# Mutating a nanobody against a bromodomain protein

The target is the Bromo domain-containing protein of *Soboliphyme baturini*.

Target sequence: MVVRPRTEFLLNVVDSLAKKDDLNVFAQPVLEQEVPGYHRIIKKPIDLAAMREKILNFECRSLVSLEQDFMLMISNCLKFNRKNPYYYKYGLRMKEEVGLFC

Starting nanobody, numbered sequentially rather than by an antibody scheme: QVQLQESGGGLVQAGGSLRLSCAASGSLSRYNVAGWYRQAPGKQRELVAAIISRRTIDYANSVKGRFTISRDNAANTVYLQMNSLKPEDTAVYYCNVARLSRAAVKGEYWGQGTQVTVSS

Computed backbone of the complex, before any changes:
Amino acid sequence: MVVRPRTEFLLNVVDSLAKKDDLNVFAQPVLEQEVPGYHRIIKKPIDLAAMREKILNFECRSLVSLEQDFMLMISNCLKFNRKNPYYYKYGLRMKEEVGLFC
Amino acid sequence: QVQLQESGGGLVQAGGSLRLSCAASGSLSRYNVAGWYRQAPGKQRELVAAIISRRTIDYANSVKGRFTISRDNAANTVYLQMNSLKPEDTAVYYCNVARLSRAAVKGEYWGQGTQVTVSS
């Protein structure tokens, strides 16, 4: 596979954030079967695996675009888990990590 | 499935210290969350401290700097070190463990509680 320098850069950014996601909460898509009702509340789901696919398919080609996906991912977590203190606090920590990258 | 039993509560004077222990009947390694809650008479149960992940530890503002949560998975035990105790800390303290997945709690277990009474 031939990987362009920008593609490698963006993939490395995703990998760096993934290391901060020590519970792997954001590693893969949320499945409706695992979390009933998720897609009724979250209309634009996004996860780290999907971000990597967008980068490899040239659908995400800038750090600004990637940052928008990170913030959407975090916002989804905070929205869905508003009444779950464990996930909400975890999401707030991850939001801080995104701010440090960007 | 796990059973939790708290110990270490009791009567202590203001300014004193107590260490609560929460012993599990089995392995705690599958539960990434360990927490301590408290409930005073006539009040709602509140989160005091939680280890949510290796990188995420949270404390209620009222106990920051005074209380420290820790866990020892080899001993299947969760601890709460409580220093500089105040009468306002008087409550029943409950241990909680949970397994978090992507967006949901997949298992949550509670202890029976231990009374902490802080006298003036």
């Amino acid at each position: 596979m031939v990987v362009r320098p920008r593609t490698e850069f963006l993939l490395n950014v995703v990998d760096s954030l993934a290391k901060k996601d020590d519970l792997n909460v954001f590693a893969q898509p949320v499945l409706e079967q695992e979390v009933p009702g998720y897609h009724r509340i979250i209309k634009k789901p996004i996860d780290l695996a999907a971000m990597r696919e967008k980068i490899l398919n040239f659908e995400c080609r800038s750090l600004v675009s990637l940052e928008q996906d990170f913030m959407l991912m975090i916002s989804n977590c905070l929205k869905f888990n508003r009444k779950n203190p464990y996930y909400y606090k975890y999401g707030l920590r991850m939001k801080e990590e995104v701010g440090l990258f960007c | 499935q796990v059973q939790l039993q708290e110990s270490g509560g009791g009567l202590v004077q203001a300014g004193g210290s107590l260490r609560l222990s929460c012993a599990a009947s089995g392995s705690l390694s599958r539960y990434n969350v360990a927490g301590w809650y408290r409930q005073a008479p006539g009040k709602q149960r509140e989160l005091v401290a939680a280890i949510i992940s290796r990188r995420t530890i949270d404390y209620a503002n009222s106990v920051k700097g005074r209380f420290t949560i820790s866990r020892d998975n080899a001993a299947n035990t969760v601890y709460l070190q409580m220093n500089s105790l105040k009468p306002e800390d008087t409550a029943v303290y409950y241990c909680n463990v949970a397994r978090l997945s992507r967006a949901a709690v997949k298992g949550e277990y509670w202890g029976q509680g231990t009374q902490v009474t802080v006298s003036s």

All structures here, and whether each mutation helps or hurts binding, are computed predictions that no measurement has confirmed.

## Around the target's Tyr86 and Lys89

The binder's Leu100, in CDR3, rests against the target's Tyr86 and Tyr87. What does L100S do? It is predicted to be very harmful, and the model cannot place the variant reliably. A small polar serine probably cannot cover aromatic rings as leucine does.

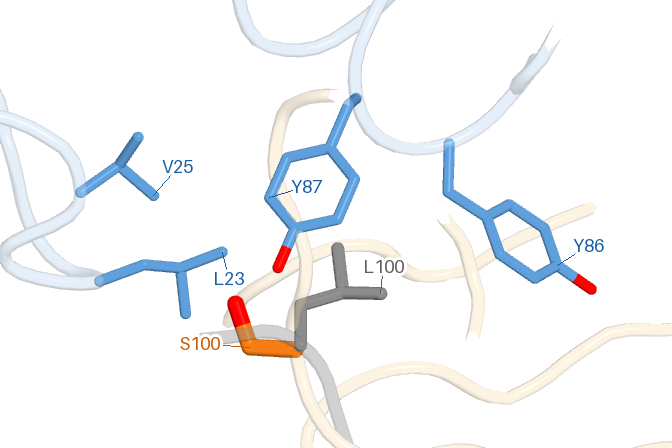
L100S laid onto the earlier pose, with the old side chain gray, the new one orange and target residues Leu23, Val25, Tyr86 and Tyr87 blue. Throughout, dashed lines are the polar contacts of just the one model drawn; some don't hold up in repeat predictions, and the text doesn't count them.

Gly35, in the binder's CDR1, only grazes target Tyr86. How does an added ring, G35F, fare? By the model, this variant is far less likely to bind than the start. No dependable pose emerges, perhaps because phenylalanine takes up space that the tyrosine needs.

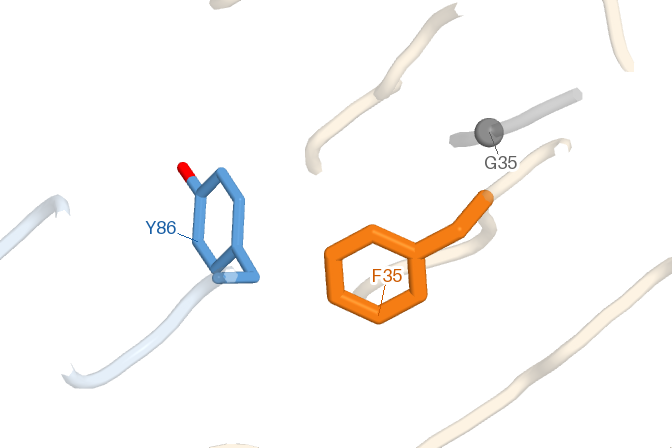
G35F beside target Tyr86.

Ala50, in the binder's CDR2, lies against the same tyrosine. What follows from A50Y? The mutation is predicted to do great harm, leaving the binding geometry uncertain. A methyl group seems to fit here where a whole ring would crowd the target.

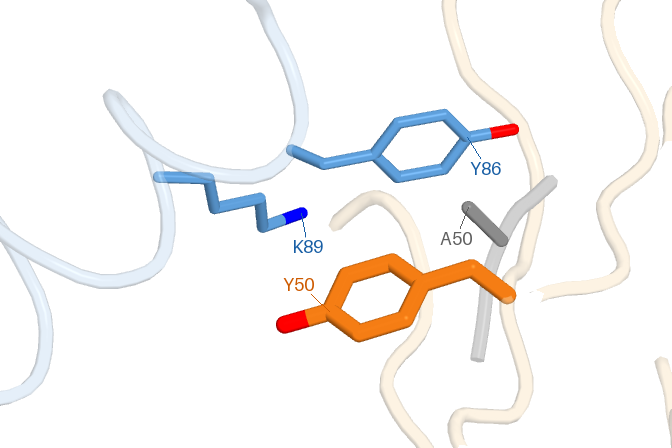
A50Y with target Tyr86 and Lys89.

The binder's Asp58, also in CDR2, lies along target Lys89 and forms a salt bridge with it. What about D58E, which has the same charge and one more carbon? Predicted binding becomes much less likely, and the complex is poorly defined. Charge alone appears insufficient, and the reach of the acid may matter too.

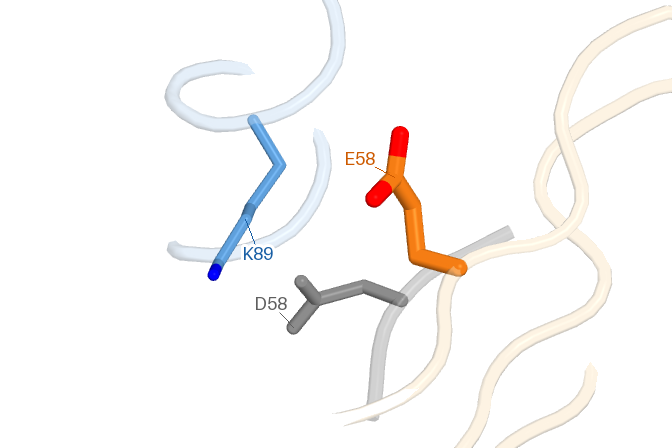
D58E next to target Lys89.

## The loop at target Asp22 and the flank of CDR3

Ser53, in the binder's CDR2, hydrogen-bonds to target Asp22 and leans on Leu23. What happens when S53G removes its side chain? The mutation is predicted to be helpful, and this variant replaces the start as the running best. Gly53 hardly meets either residue, binder Arg55 loses its backbone hydrogen bond to Asp22, and binder Thr56 leaves target Tyr90. These contacts do not explain the gain, though glycine may let the loop turn with less strain.

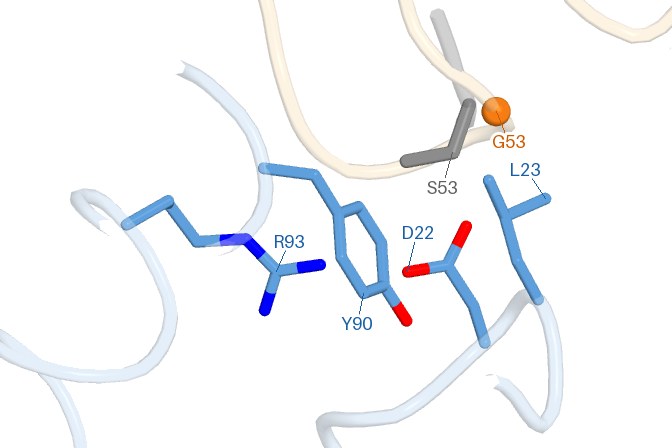
S53G with target Asp22, Leu23, Tyr90 and Arg93.

Binder Arg54 makes a backbone hydrogen bond to target Asp22, while Val105 in CDR3 brushes target Asn84 and Tyr87. Where does R54P+V105K lead? The model finds it far less likely to bind than the running best. Pro54 touches Asp22 without the hydrogen bond, Lys105 skims Tyr87, and binder Arg55 gains a salt bridge to Asp22. Proline's lack of a backbone NH could matter, but this variant cannot separate the two mutations.

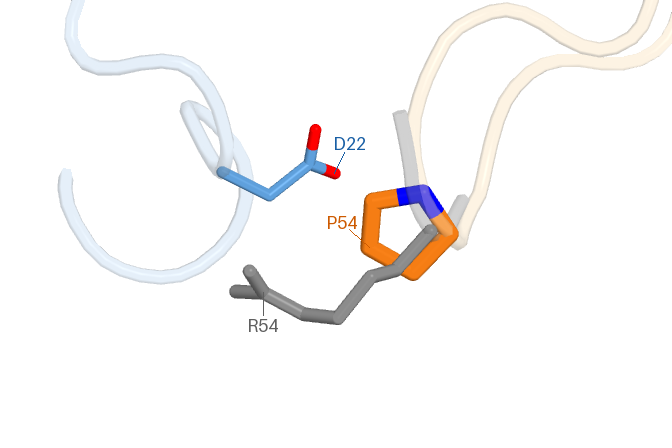
R54P beside target Asp22.

Val33, in the binder's CDR1, presses on target Tyr86, and binder Gly53 sits at the edge of target Asp22 and Leu23. What would you expect of V33T+G53V? The pair is predicted to be strongly harmful, with no trustworthy placement on the target. A hydroxyl in a nonpolar contact, a branched residue in the turn, or both could be responsible.

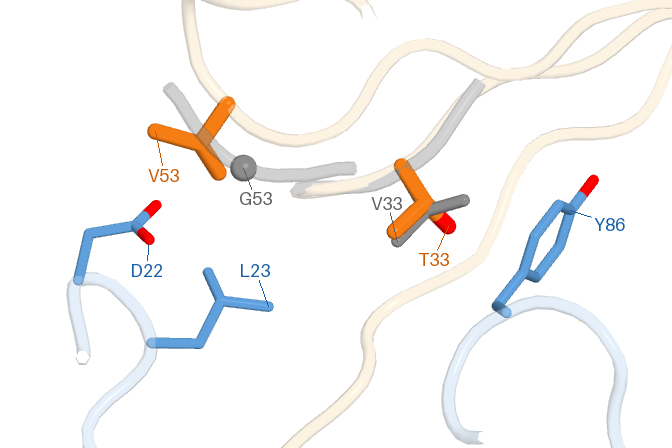
V33T+G53V laid onto the earlier pose, with target Asp22, Leu23 and Tyr86.

Binder Val105 lightly meets target Asn84 and Tyr87, and its neighbour Lys106 has no lasting contact. What if V105K+K106Q moves the positive charge back one position? Binding is much less likely, by the model, which settles on no clear arrangement. Lysine may sit poorly at 105, although either mutation could contribute.

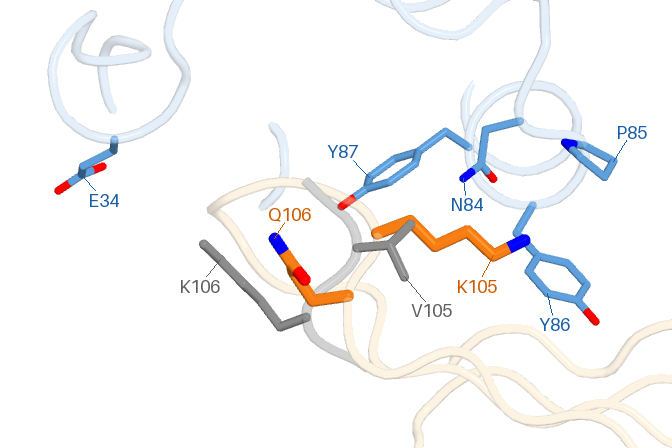
V105K+K106Q laid onto the earlier pose, with target Glu34, Asn84, Pro85, Tyr86 and Tyr87.

Gly107, further along the binder's CDR3, makes no regular contact with the target. How does G107E turn out? It is predicted to be helpful and joins S53G in the running best. Glu107 also stays off the target, but binder Arg102 gains a hydrogen bond to the backbone of target Asn24. The effect may be indirect, through the shape of CDR3.

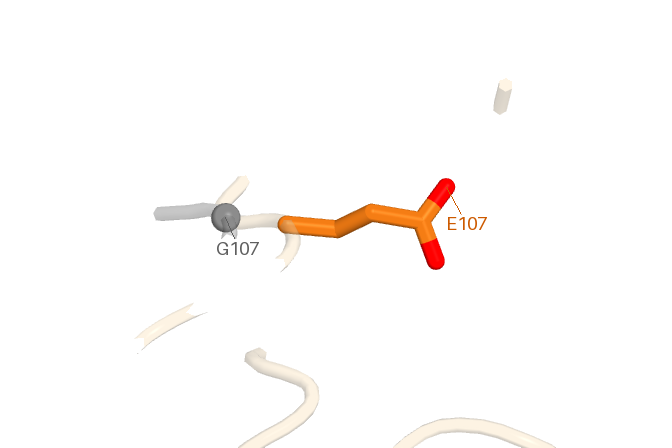
G107E, with no target residue near enough to be drawn.

## Binder Arg102 and the CDR1 and CDR2 loops

Binder Arg102 now hydrogen-bonds to the target backbone at Asn24 and Gln28, lies against Gln28 and forms a salt bridge with Glu34. Binder Gly53 just reaches target Asp22 and Leu23. What comes of G53R+R102T? The predicted harm is large, and no convincing complex forms. Threonine lacks arginine's reach and charge, and a long residue at 53 may disturb the turn, so the blame cannot be assigned.

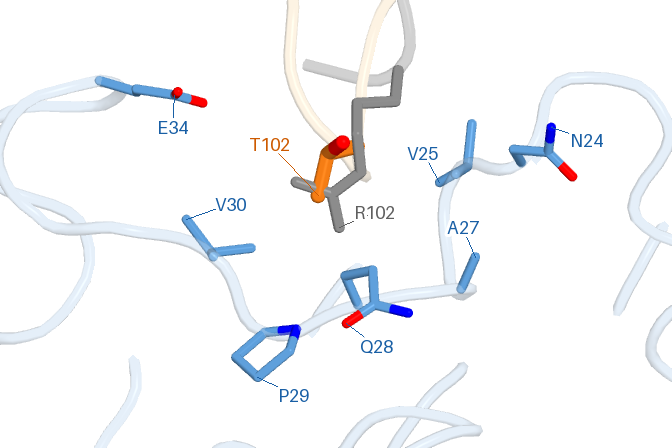
R102T with target residues including Asn24, Gln28 and Glu34.

Suppose that same arginine, with its backbone bonds and salt bridge, is changed alone. How does R102N compare with the running best? It is far less likely to bind, according to the model. Asn102 touches target Val25 and hydrogen-bonds to the backbone of Gln28 and Pro29, but the bridge to Glu34 is gone. A short neutral amide apparently cannot stand in for a long cation.

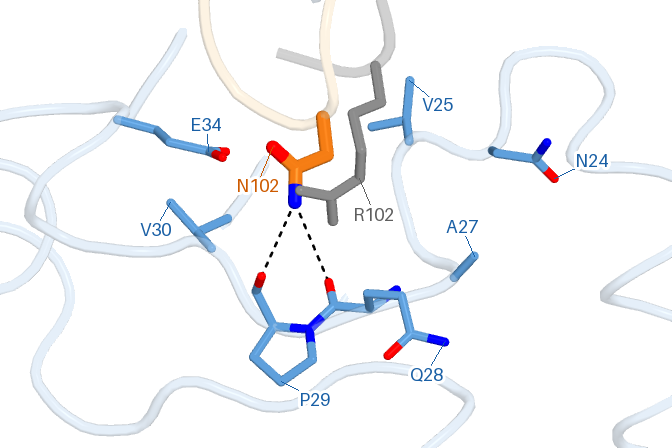
R102N with target residues including Val25, Gln28, Pro29 and Glu34.

Return to binder Val33, seated against target Tyr86. What does the longer hydrocarbon of V33L bring? It is predicted to be very harmful, and the binder's position becomes uncertain. Since leucine is also nonpolar, the site probably selects for valine's size and shape.

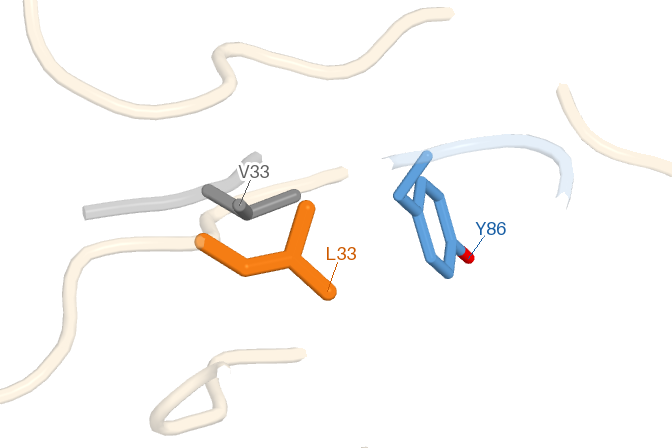
V33L beside target Tyr86.

Binder Gly53 has only glancing contact with target Asp22 and Leu23. What does G53V do by itself? Modelled binding becomes much less likely. Val53 does settle against both residues, but binder Asn32 loses Leu23 and binder Arg54 loses its backbone bond to Asp22. Binder Arg55 also moves away from the like charge of target Lys20. The branched side chain seems to buy its own contacts by displacing its neighbours.

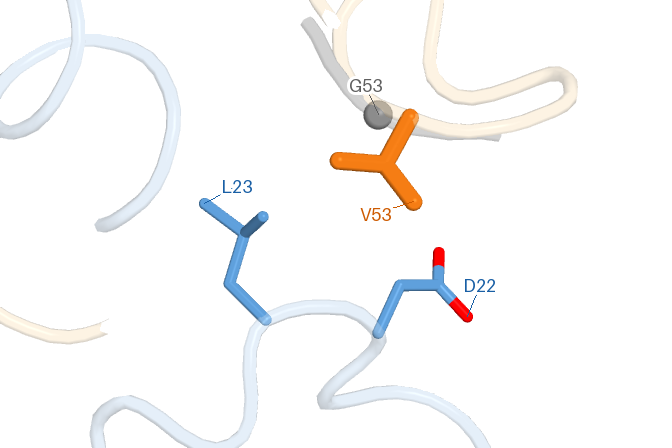
G53V with target Asp22 and Leu23.

Neither Tyr31 in the binder's CDR1 nor Lys106 in its CDR3 holds a steady contact with the target. What is the effect of Y31F+K106Q? The variant is more likely to bind, by the model, and both mutations enter the running best. Neither new residue engages the target, so direct contacts offer no explanation, and neither mutation can claim the credit alone.

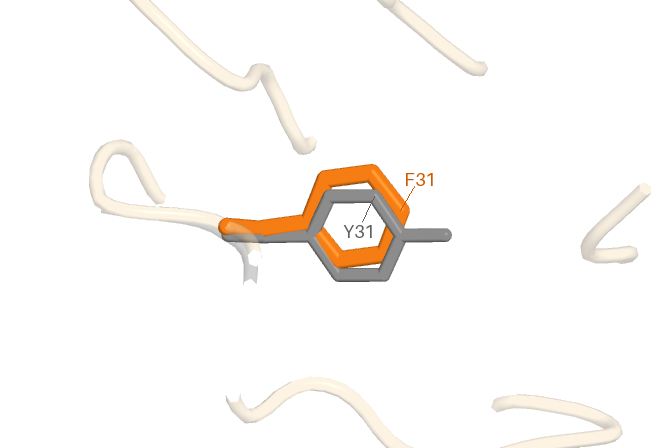
Y31F, with no target residue close enough to be drawn.

## Across CDR2 and CDR3

Binder Arg54 still has its backbone bond to target Asp22, and Glu108 in CDR3 skims target Tyr86. How does R54P+E108D fare? The pair is predicted to be highly harmful. Pro54 trades the bond for simple contact, and Asp108 makes no steady contact. Binder Arg55 gains a salt bridge to Asp22 but stops lying against target Lys20 and Arg93, while binder Arg102 loses its bond to target Asn24. Both loops appear to shift, and either mutation may be at fault.

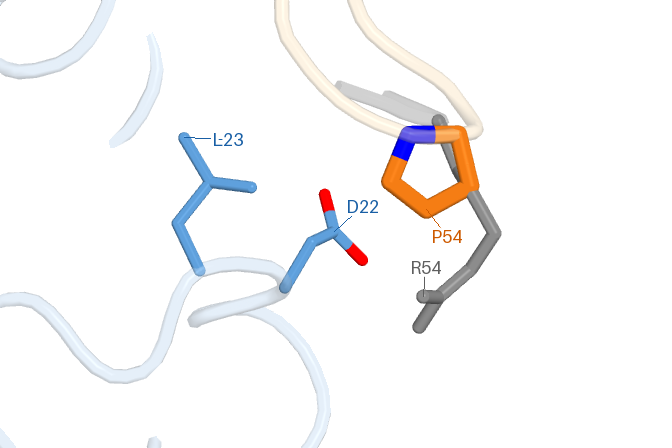
R54P with target Asp22 and Leu23.

Binder Val105 remains in faint contact with target Asn84 and Tyr87. What does V105K do without a partner mutation? The model makes it far less likely to bind. Lys105 grazes Tyr87, and binder Ile52 and Thr56 gain contact with target Lys89, but binder Tyr37 and Ala50 lose their packing against target Tyr86. A change at the rim may therefore unseat the centre. It could also account for the earlier pairs containing V105K.

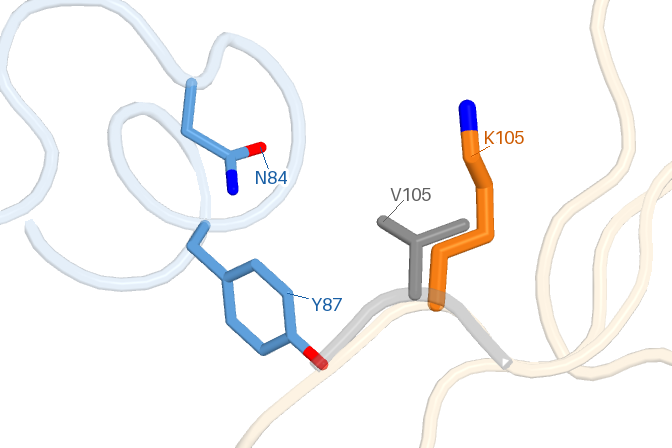
V105K near target Asn84 and Tyr87.

In the running best, binder Arg102 bonds to the target backbone at Asn24, Val25, Gln28 and Pro29, still resting on Gln28 and pairing with Glu34. What does R102N do in this setting? Again it is predicted to be very harmful. Asn102 merely touches target Val30, and binder Ala103 loses contact with Glu34. Seeing this in two backgrounds strengthens the case for arginine's length and charge.

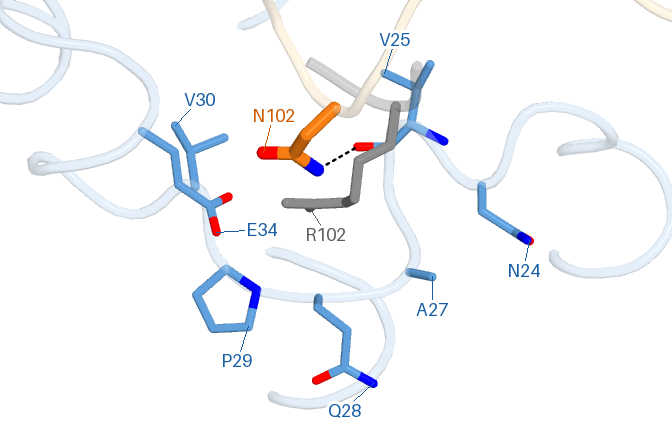
R102N with target residues including Asn24, Gln28, Val30 and Glu34.

Binder Asp58 offers target Lys89 both a surface and an opposite charge. What happens with the nonpolar D58L? The mutation is predicted to be harmful, though more moderately. Leu58 still lies against Lys89, but the salt bridge disappears and binder Ile52 loses target Tyr90. The remaining packing probably makes up for only part of what aspartate provides.

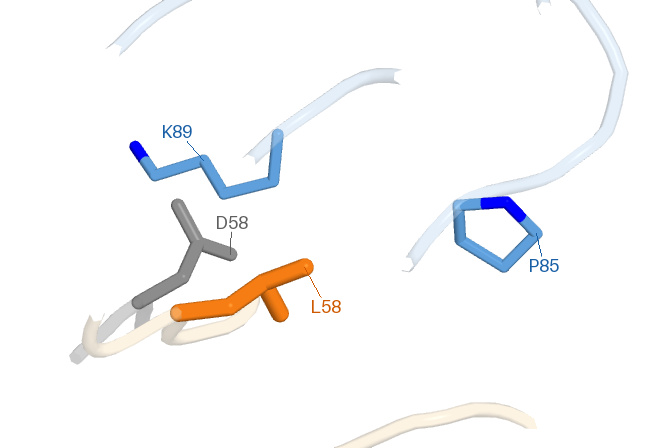
D58L with target Pro85 and Lys89.

And R54P+D58L, which alters the binder residues holding the backbone bond to target Asp22 and the bridge to target Lys89? By the model, this variant is much less likely to bind than the running best. Pro54 and Leu58 touch their partners without those polar links, while binder Arg55 gains a salt bridge to Asp22. Because D58L alone costs less in the same background, proline probably adds harm of its own.

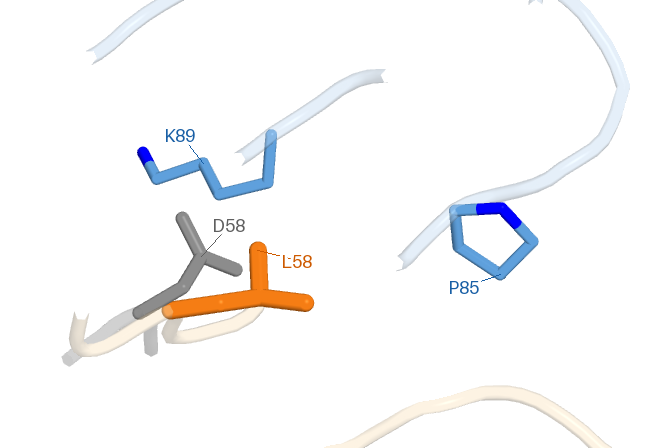
D58L in the paired variant, with target Pro85 and Lys89.

## The whole interface

The best design overall is Y31F+S53G+K106Q+G107E. It is predicted to be far more likely to bind than the start, and its interface is modelled with confidence.

Final sequence: QVQLQESGGGLVQAGGSLRLSCAASGSLSRFNVAGWYRQAPGKQRELVAAIIGRRTIDYANSVKGRFTISRDNAANTVYLQMNSLKPEDTAVYYCNVARLSRAAVQEEYWGQGTQVTVSS

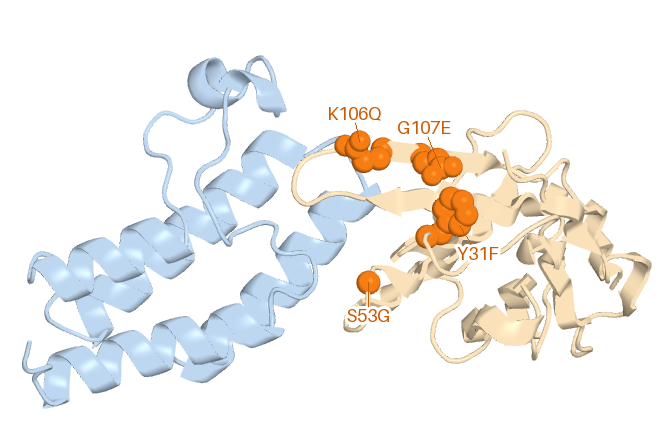
The final complex, with the target pale blue, the binder pale orange and the side chains that differ from the start as orange spheres.

So what does this target want from a binder? The predictions favor a closely fitted seat for its Tyr86. The binder builds it from nonpolar Val33, Ala50, Ile52 and Leu100, with Gly35 apparently leaving room and Tyr37 and Asn96 supplying hydrogen bonds. Next door, target Tyr87 meets binder Leu100 and takes backbone hydrogen bonds from Ser101 and Ala104.

Around that seat, the predictions favor a long, positive arginine at binder position 102 for target Glu34 and the nearby backbone, and a short acid at 58 for target Lys89. Beside target Asp22, they prefer glycine at 53 and a residue at 54 that keeps the backbone hydrogen bond.

They argue against extra bulk at binder positions 33, 35 and 50, valine at 53, glutamate or leucine at 58, serine at 100, asparagine at 102, lysine at 105 and probably proline at 54. The predicted gains come from leaving the central contacts in place and adjusting the loop residues around them.